Mutating an antibody Fv against a carrier domain-containing protein

The target is a carrier domain-containing protein from unclassified Gammaproteobacteria.

Target sequence: MKIEELINLVNATLPEEITISAETDLVDDLGFDSLKYIDLVVMLENEYGIIIAEEKLSKIRTIKHLHEACLELA

Starting antibody, with VH and VL each numbered sequentially: VH: QVQLVESGGGVVQPGRSLRLSCASSGFTIGDKAMHWVRQPPGKGLEWVAFITKDSRNKYYSDSVKGRFTISRDNSKNTVYLQMNSLRAEDTALYYCARYDFDSETDDLETYWGQGTLVTVSS VL: EIVLTQSPSSLSASVQDRVTITCRASQVIFSNLAWFQQKPGKAPKLLIYAADNLQSGVPSRFRGSGSGTDFTLTISSLQPEDFATYYCQQDLGADKTFGGGTKVDIK

In silico complex, binder last:
């Protein structure tokens, strides 16, 4: 998965279009709550076949972290 | 040195309003999301509210939803909690808190103020 | 809203005892759980984040474990400074709810 594809996927979960970069924080910038975070993880698994180890999920804050975790599993 | 200082607490009657403030020094408050957490005397911690760094998203615990409003003024390095329709069960020490994740070290730091006491009693 | 249930609500222990505290989440939170210590009149102090990551400067006698819905804080040899109240907190997103707390008292 390219980082631009991931950015588009994350942006699609938002109520309005926001400029997202590799440095964007899922909570501090995008305001992800627990439901939105779970929905993103489920979507990555169900639609893209990407499974992120639970211990890595707790260290994912930015788009860059999420992208790196997705690449390591591919 | 990072410091958070809460103010605006006091004794009020049920149904009244108070506005709490959280001022920061040693960092720019606008760089991070901010939280309010409360603790009734002799009881446990309860998360109250959250605001993103640009105020686009705000979340509240079910116990305060519809009565409390979190806001921020980043130019003043200050976060606010407007508390309306206060009830006896809102009596607590109110903390503001900040969660700083360092992506290079994978370390989490948490910063808390000393709290400001709100007592709601007739 | 994610509910965290801590057990026990209180316990009495002696210095050098092994102490175990549990936290159960009402839904899967992966490894997004933190443990805090609080002493009377003080703000909470972060001990462990991401279920098992020891915060810098926290003694190695503290250990966190678990994932999914069931989590444990273990103090392998209780010291006099460890008599405090301990809270779990889910850290999956913005809504960082706490458990009810576990008070650890001297026996």
């Amino acid at each position: 998965m390219k980082i631009e594809e991931l950015i588009n996927l994350v942006n699609a979960t938002l109520p309005e279009e926001i400029t997202i970069s590799a440095e964007t924080d899922l909570v501090d910038d995008l305001g992800f709550d627990s439901l939105k975070y779970i929905d993103l993880v489920v979507m990555l698994e169900n639609e893209y076949g990407i499974i992120i180890a639970e211990e890595k999920l707790s260290k994912i804050r930015t788009i860059k972290h999420l992208h790196e975790a997705c690449l390591e599993l591919a | 040195q990072v410091q958070l200082v809460e103010s605006g607490g006091g004794v009020v009657q049920p149904g009244r309003s108070l506005r709490l403030s959280c001022a920061s020094s040693g960092f720019t408050i606008g760089d991070k999301a901010m939280h309010w957490v409360r603790q009734p005397p002799g009881k446990g911690l309860e998360w109250v509210a959250f605001i993103t760094k640009d105020s686009r998203n705000k979340y509240y615990s079910d116990s305060v939803k519809g009565r409390f409003t979190i806001s921020r003024d980043n130019s003043k390095n200050t976060v606010y909690l407007q508390m309306n329709s206060l009830r006896a069960e809102d009596t607590a020490l109110y903390y503001c808190a900040r969660y700083d994740f360092d992506s290079e070290t994978d370390d989490l730091e948490t910063y808390w103020g000393q709290g400001t006491l709100v007592t709601v009693s007739s | 809203e994610i509910v965290l249930t801590q057990s026990p609500s209180s316990l009495s222990a002696s210095v050098q005892d092994r102490v175990t505290i549990t936290c159960r989440a009402s839904q899967v939170i992966f490894s997004n759980l933190a443990w805090f210590q609080q002493k009377p009149g003080k703000a909470p102090k972060l001990l462990i984040y991401a279920a098992d990551n020891l915060q810098s400067g926290v003694p190695s006698r503290f250990r966190g474990s678990g994932s999914g819905t069931d989590f444990t804080l273990t103090i392998s040899s209780l010291q006099p400074e460890d008599f405090a109240t301990y809270y779990c907190q889910q850290d999956l997103g913005a809504d960082k709810t706490f458990g009810g707390g576990t008070k650890v008292d001297i026996k």

Every structure and every effect on binding described here comes from computer prediction, not from measurement.

1. Problem: How does alanine in place of VH Phe50, in CDR-H2, affect the starting design? Solution: The variant probably underperforms it. Phe50 rests against the target's Val27, and with alanine the antibody has no reliably predicted placement. A methyl group is likely too small to cover the hydrophobic valine as the ring does. The starting design remains the parent, the best design so far and the one each new mutation is made on.

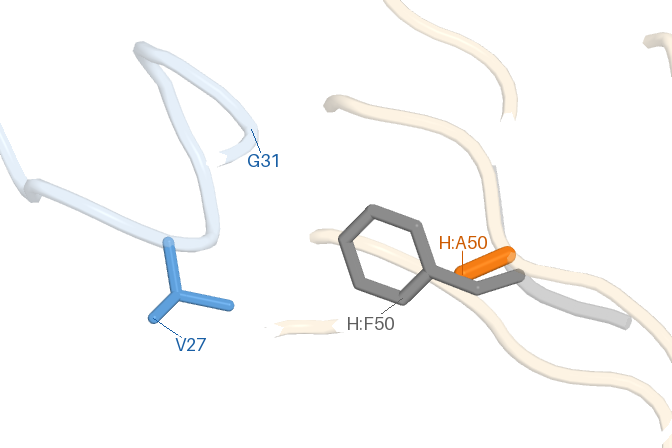
Alanine in place of VH Phe50 near target Val27 and Gly31, with the old side chain gray, the new one orange and the target's residues blue. Throughout, dashed lines are the polar contacts of just the one model drawn; the description keeps to bonds found in a majority of the models.

2. Problem: Is the binder improved by phenylalanine in place of VL Leu92, in CDR-L3? Solution: It appears not; predicted binding worsens sharply. Leu92 nestles against the target's Ser34, Tyr37 and Ile38, whereas the variant settles into no convincing complex. Both side chains are hydrophobic, so the likely trouble is shape, with a broad, rigid ring failing to fit where a branched leucine does.

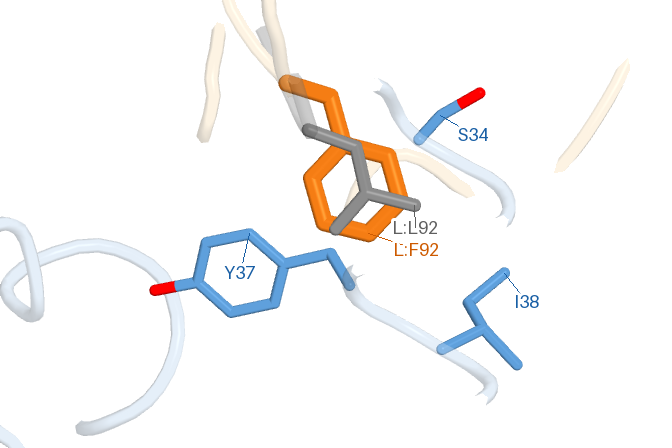
Phenylalanine in place of VL Leu92, with target Ser34, Tyr37 and Ile38.

3. Problem: If the binder carried alanine in place of VL Gly93, in CDR-L3, would its predicted binding get stronger? Solution: No, it is expected to weaken instead. Gly93 only grazes the target's Val27, Phe32, Asp33 and Ser34, yet adding a methyl group leaves the binding mode uncertain. Glycine may allow a close approach, or a backbone bend, that alanine resists.

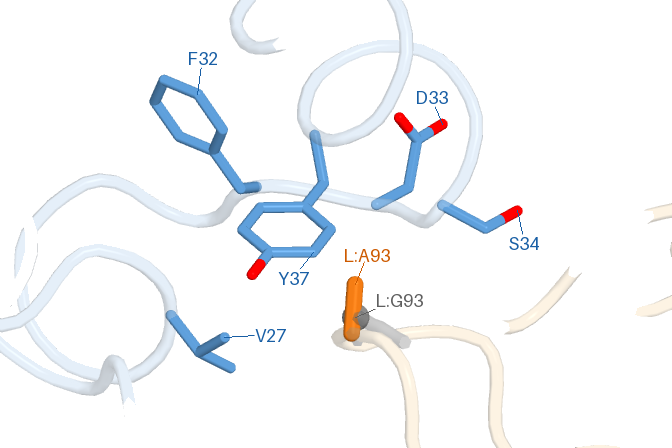
Alanine in place of VL Gly93, with target Val27, Phe32, Asp33, Ser34 and Tyr37.

4. Problem: Before tyrosine in place of VH Phe101 goes on the order sheet, does it hurt predicted binding? Solution: No, it is essentially neutral in the model. This CDR-H3 phenylalanine lies against the target's Arg61 and His65, and tyrosine keeps only the Arg61 contact. Either aromatic ring seems to serve, with no evident gain from the hydroxyl, so the parent keeps phenylalanine.

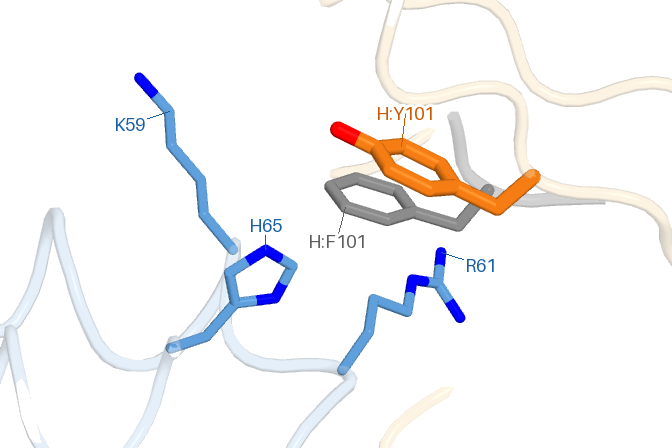
Tyrosine in place of VH Phe101, with target Lys59, Arg61 and His65.

5. Problem: Which way does predicted affinity move with glutamate in place of VH Asp106, in CDR-H3? Solution: Nowhere much; the computed affinity stays put. Aspartate just brushes the target's Lys59, and the longer glutamate brushes Lys59 and His65. The charge is unchanged and the extra reach yields no salt bridge, which may explain the flat result. Asp106 stays.

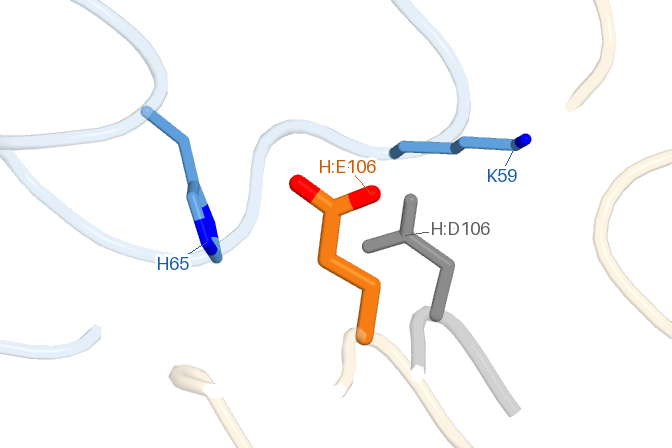
Glutamate in place of VH Asp106, with target Lys59 and His65.

6. Problem: How does valine in place of VL Gly93 compare with the parent? Solution: It probably falls short. Glycine's light contacts with target Val27 and the stretch from Phe32 to Ser34 give way to a complex that cannot be modelled with confidence. Valine is bulkier and restricts the backbone, so, like alanine, it may deny CDR-L3 the room or conformation it needs.

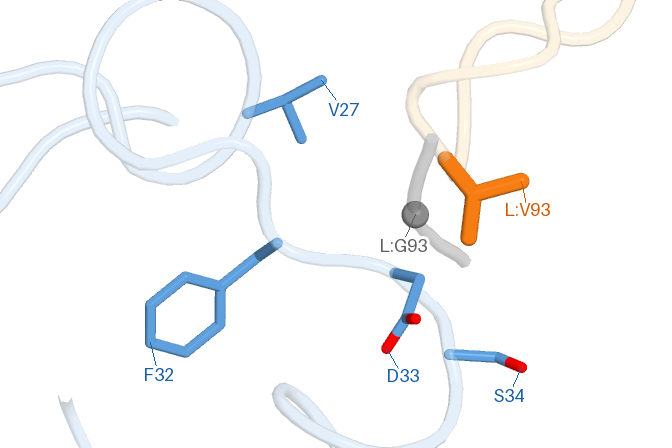
Valine in place of VL Gly93, with target Val27, Phe32, Asp33 and Ser34.

7. Problem: Does tyrosine in place of VL Asp95, in CDR-L3, improve the binder? Solution: Apparently not; modelled binding worsens. Asp95 hydrogen bonds to both the backbone and the side chain of target Ser34, and the tyrosine variant has no dependable docked position. A compact carboxylate can accept both bonds at once, an arrangement that a long phenol probably cannot reproduce.

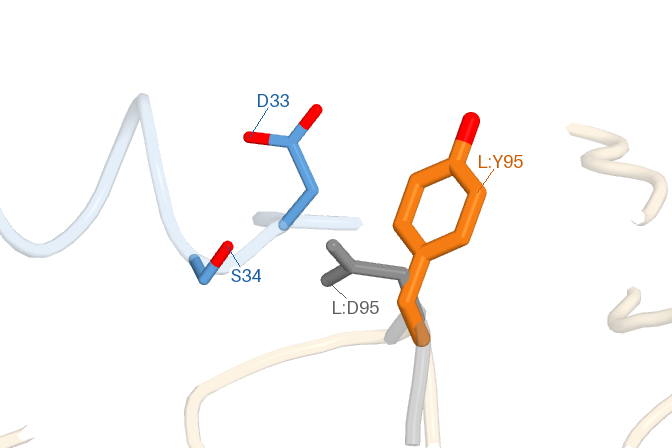
Tyrosine in place of VL Asp95, with target Asp33 and Ser34.

8. Problem: With glycine in place of VH Ala33, in CDR-H1, would predicted binding get stronger? Solution: Yes, it is expected to strengthen. Alanine presses against the target's Asp28, while glycine hydrogen bonds to it through the backbone. Removing the methyl group plausibly lets the aspartate reach a polar partner. Elsewhere, VL Asn53 gains a hydrogen bond to target Lys59, and the backbones of VL Leu92 and target Ser34 form another, so the benefit may not be purely local. This variant becomes the parent.

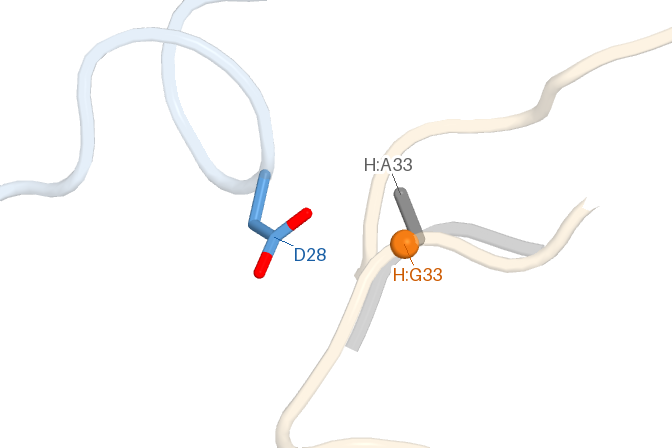
Glycine in place of VH Ala33, with target Asp28.

9. Problem: Before ordering phenylalanine in place of VL Leu92 on this new parent, should we expect it to hurt? Solution: Yes, predicted binding suffers badly. Leucine here combines its backbone hydrogen bond to target Ser34 with packing against Ser34, Tyr37 and Ile38. Phenylalanine gives no trustworthy complex, as in round 2, which suggests that the ring fits poorly on either parent.

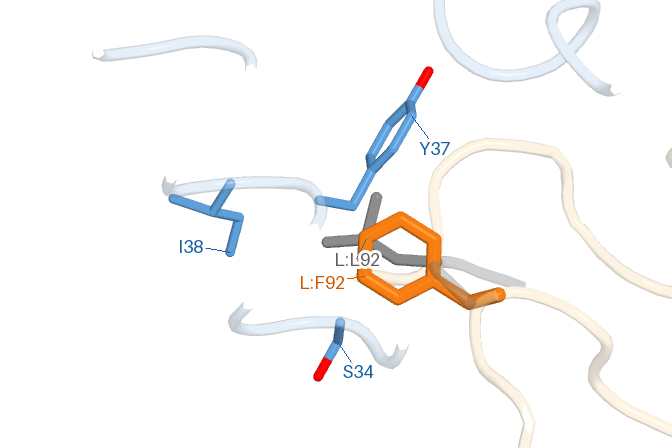
Phenylalanine in place of VL Leu92, beside target Ser34, Tyr37 and Ile38.

10. Problem: In which direction does predicted affinity go with tyrosine in place of VH Lys53, in CDR-H2? Solution: Steeply downward, according to the model. Lys53 lies against the target's Asp28 and Asp29, sharing a backbone hydrogen bond with the first and a salt bridge with the second. With tyrosine, the antibody's placement becomes unreliable. The likely cost is the loss of a positive charge facing an acidic patch.

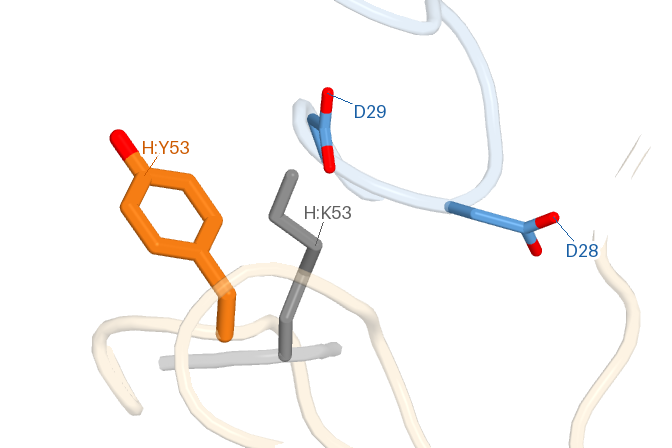
Tyrosine in place of VH Lys53, with target Asp28 and Asp29.

11. Problem: How does the binder fare with asparagine in place of VL Gly93? Solution: It probably underperforms the parent by a wide margin. Glycine still skims target Val27, Phe32, Asp33 and Ser34, and asparagine leaves no well-defined binding mode. A polar side chain thus fails where two nonpolar ones also do, pointing to space or backbone geometry more than to polarity.

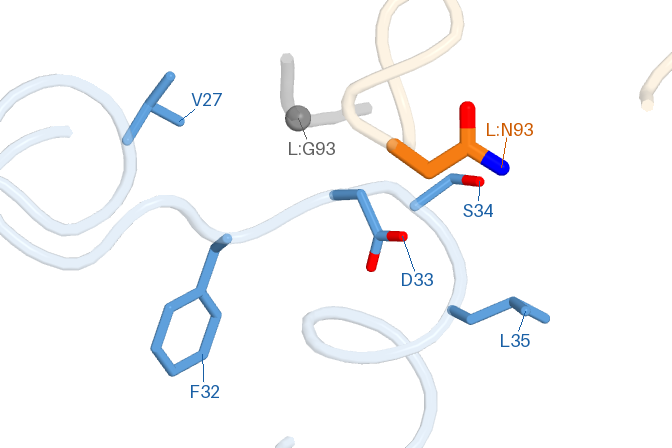
Asparagine in place of VL Gly93, laid onto the parent's pose, with target Val27, Phe32, Asp33, Ser34 and Leu35.

12. Problem: Is tyrosine in place of VH Phe50 an improvement? Solution: It appears not; computed binding is far worse. The parent's ring covers target Val27, and one added hydroxyl is enough to leave the complex in doubt. That group may be crowded, or buried without a partner. Together with round 1, this suggests that the site needs nonpolar bulk of a particular size.

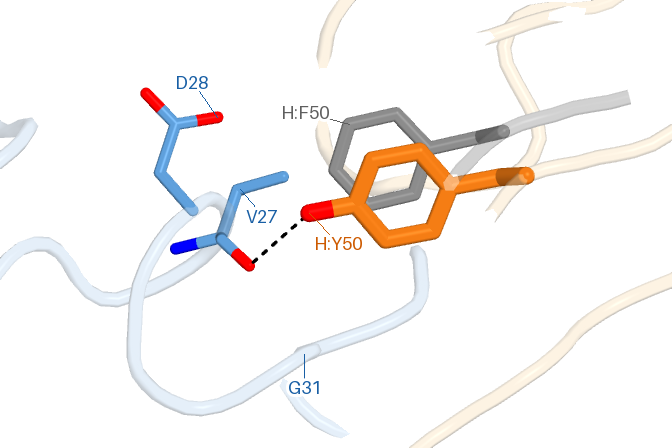
Tyrosine in place of VH Phe50, with target Val27, Asp28 and Gly31.

13. Problem: If the binder carried aspartate in place of VL Asn53, in CDR-L2, would predicted binding strengthen? Solution: Yes, the model says it would. Asparagine's hydrogen bond to target Lys59 becomes a salt bridge, from a side chain of nearly the same shape. VL Asp95 also gains packing against target Asp33, while hydrogen bonds from VL Ser67 to target Glu54 and from the VL Leu92 backbone to target Ser34 drop out. The new charge pair seems to outweigh those losses, and the mutation is carried forward.

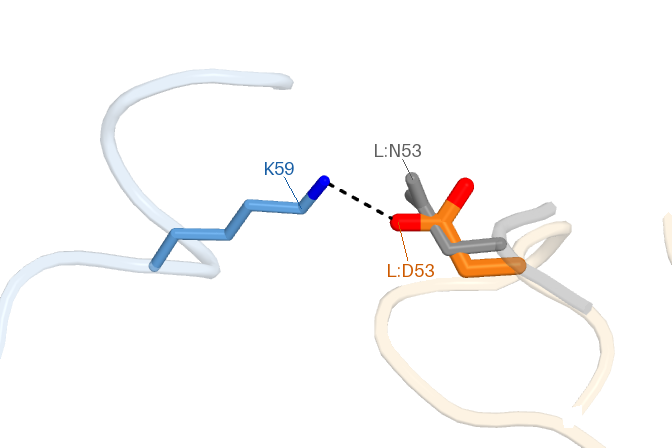
Aspartate in place of VL Asn53, with target Lys59.

14. Problem: Before glutamate in place of VH Leu108 joins the order, does it harm predicted binding? Solution: No, it is actually predicted to help. This CDR-H3 leucine hardly reaches the target's Arg61, whereas glutamate forms a salt bridge with it. Arg61 gives up a salt bridge with VL Asp91, but it also no longer sits near the like-charged VL Lys96. The gain may therefore reflect better electrostatic surroundings for the arginine. This variant is the new parent.

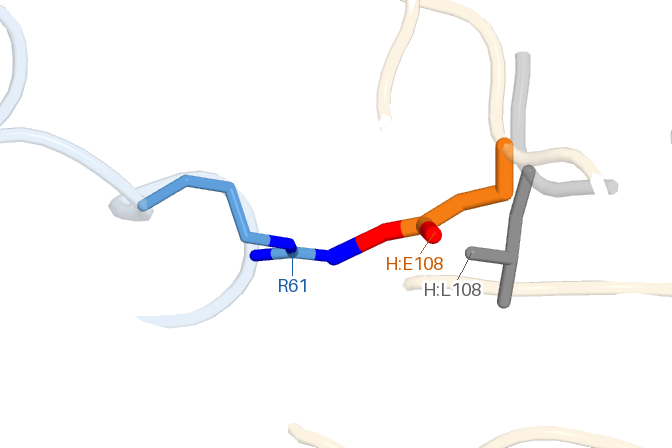
Glutamate in place of VH Leu108, with target Arg61.

15. Problem: Where does predicted affinity go with valine in place of VL Leu92? Solution: It stays about level in the model. Valine keeps leucine's contacts with target Ser34, Tyr37 and Ile38, and VL Ile2 now meets Ser34 as well. The site seems to accept a smaller branched side chain much more readily than the ring of rounds 2 and 9. With no clear gain, leucine stays.

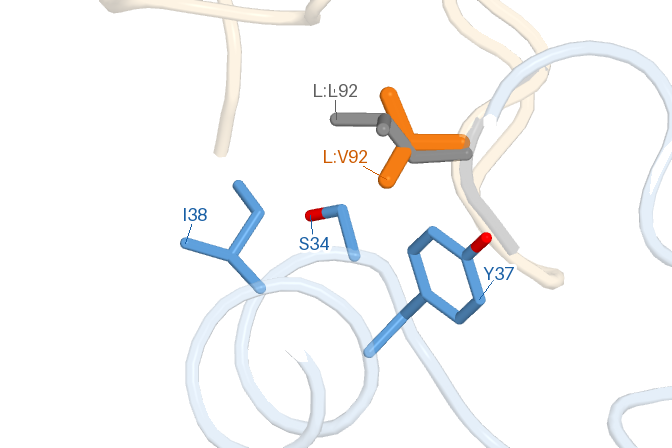
Valine in place of VL Leu92, with target Ser34, Tyr37 and Ile38.

16. Problem: How does tyrosine in place of VL Gln27, in CDR-L1, affect the binder? Solution: It probably matches the parent. Glutamine makes glancing contact with target Leu35 and Ile38, and tyrosine packs against Ile38. A ring suits that hydrophobic neighbour, but the contact may be too peripheral to matter. The mutation is not kept.

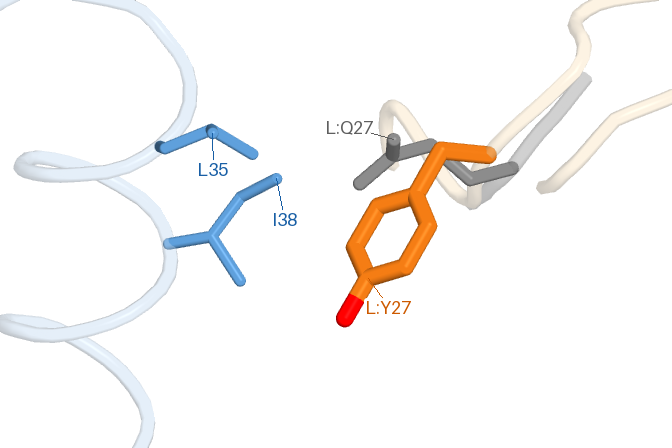
Tyrosine in place of VL Gln27, with target Leu35 and Ile38.

17. Problem: Would tyrosine in place of VL Val28, also in CDR-L1, make predicted binding stronger? Solution: No, it is expected to stay about the same. Valine scarcely meets target Ile38, while tyrosine lies against target Glu54 and hydrogen bonds to it. The contacts alone do not explain why this brings no gain. The parent keeps valine.

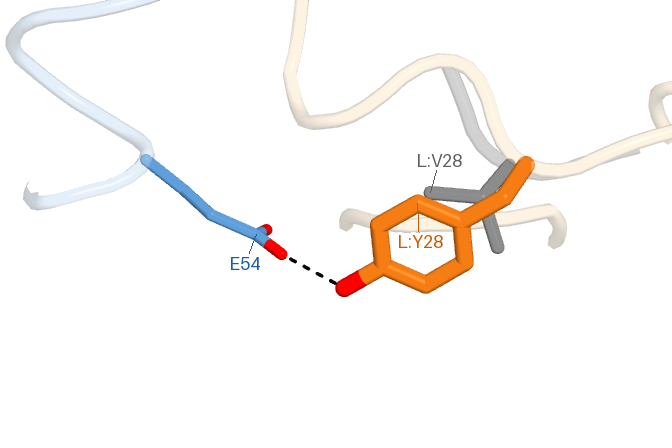
Tyrosine in place of VL Val28, with target Glu54.

18. Problem: Is the binder improved by serine in place of VL Ala50, in CDR-L2? Solution: It appears not; predicted binding hardly changes. Both residues sit against target Lys59, and serine adds a hydrogen bond to target Ser58. Meanwhile, VH Tyr59 loses its hydrogen bond to target Lys36, so the two changes may cancel. Alanine stays.

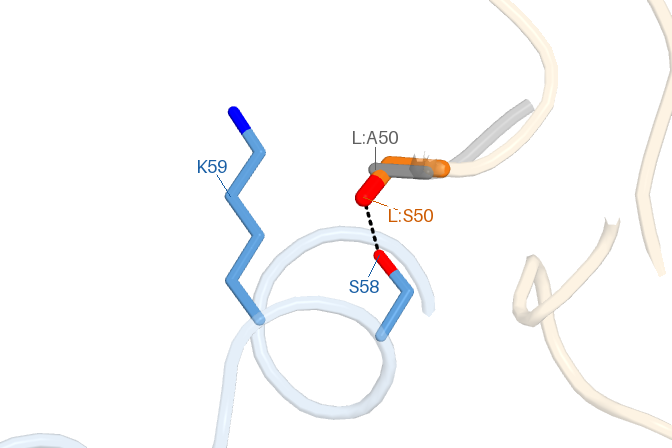
Serine in place of VL Ala50, with target Ser58 and Lys59.

The best design overall comes from round 14. It carries glycine in place of VH Ala33, aspartate in place of VL Asn53 and glutamate in place of VH Leu108. Its predicted binding is far better than that of the starting design, and its interface is modelled with confidence.

Final sequence: VH: QVQLVESGGGVVQPGRSLRLSCASSGFTIGDKGMHWVRQPPGKGLEWVAFITKDSRNKYYSDSVKGRFTISRDNSKNTVYLQMNSLRAEDTALYYCARYDFDSETDDEETYWGQGTLVTVSS VL: EIVLTQSPSSLSASVQDRVTITCRASQVIFSNLAWFQQKPGKAPKLLIYAADDLQSGVPSRFRGSGSGTDFTLTISSLQPEDFATYYCQQDLGADKTFGGGTKVDIK

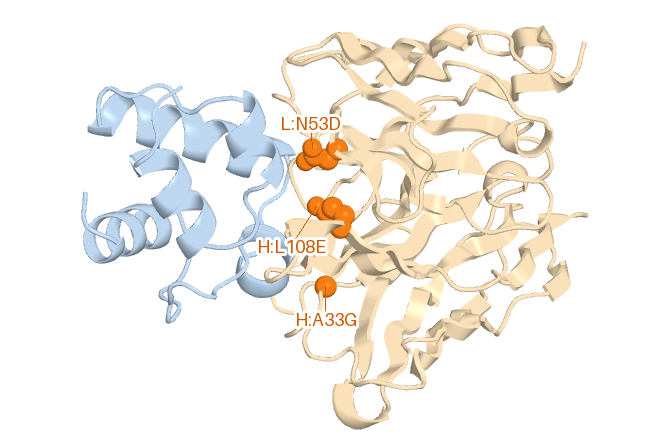
The whole final complex, with the target pale blue, the binder pale orange and the side chains that differ from the start as orange spheres.

Against this target, the predictions favor charges matched to each local patch. The target's Lys59 and Arg61 pair with acidic residues, VL Asp53 and VH Glu108, while its Asp29 and Glu16 pair with basic ones, VH Lys53 and VH Arg56, though the last is never varied here. They also favor close polar contacts: glycine at VH 33 offers its backbone to target Asp28, and aspartate at VL 95 hydrogen bonds to target Ser34.

For packing, the predictions favor phenylalanine at VH 50 over target Val27, leucine or valine at VL 92 against target Tyr37 and Ile38, and phenylalanine or tyrosine at VH 101 beside target Arg61. VH Tyr59 and VL Phe30 also make broad contacts, but their tolerance for change is untested.

Tyrosine at VL 27 or 28, serine at VL 50 and glutamate at VH 106 bring no clear predicted benefit. The changes the predictions warn against are alanine or tyrosine at VH 50, phenylalanine at VL 92, tyrosine in place of the charged VH Lys53 or VL Asp95, and a side chain at VL 93, where glycine beats every replacement tried.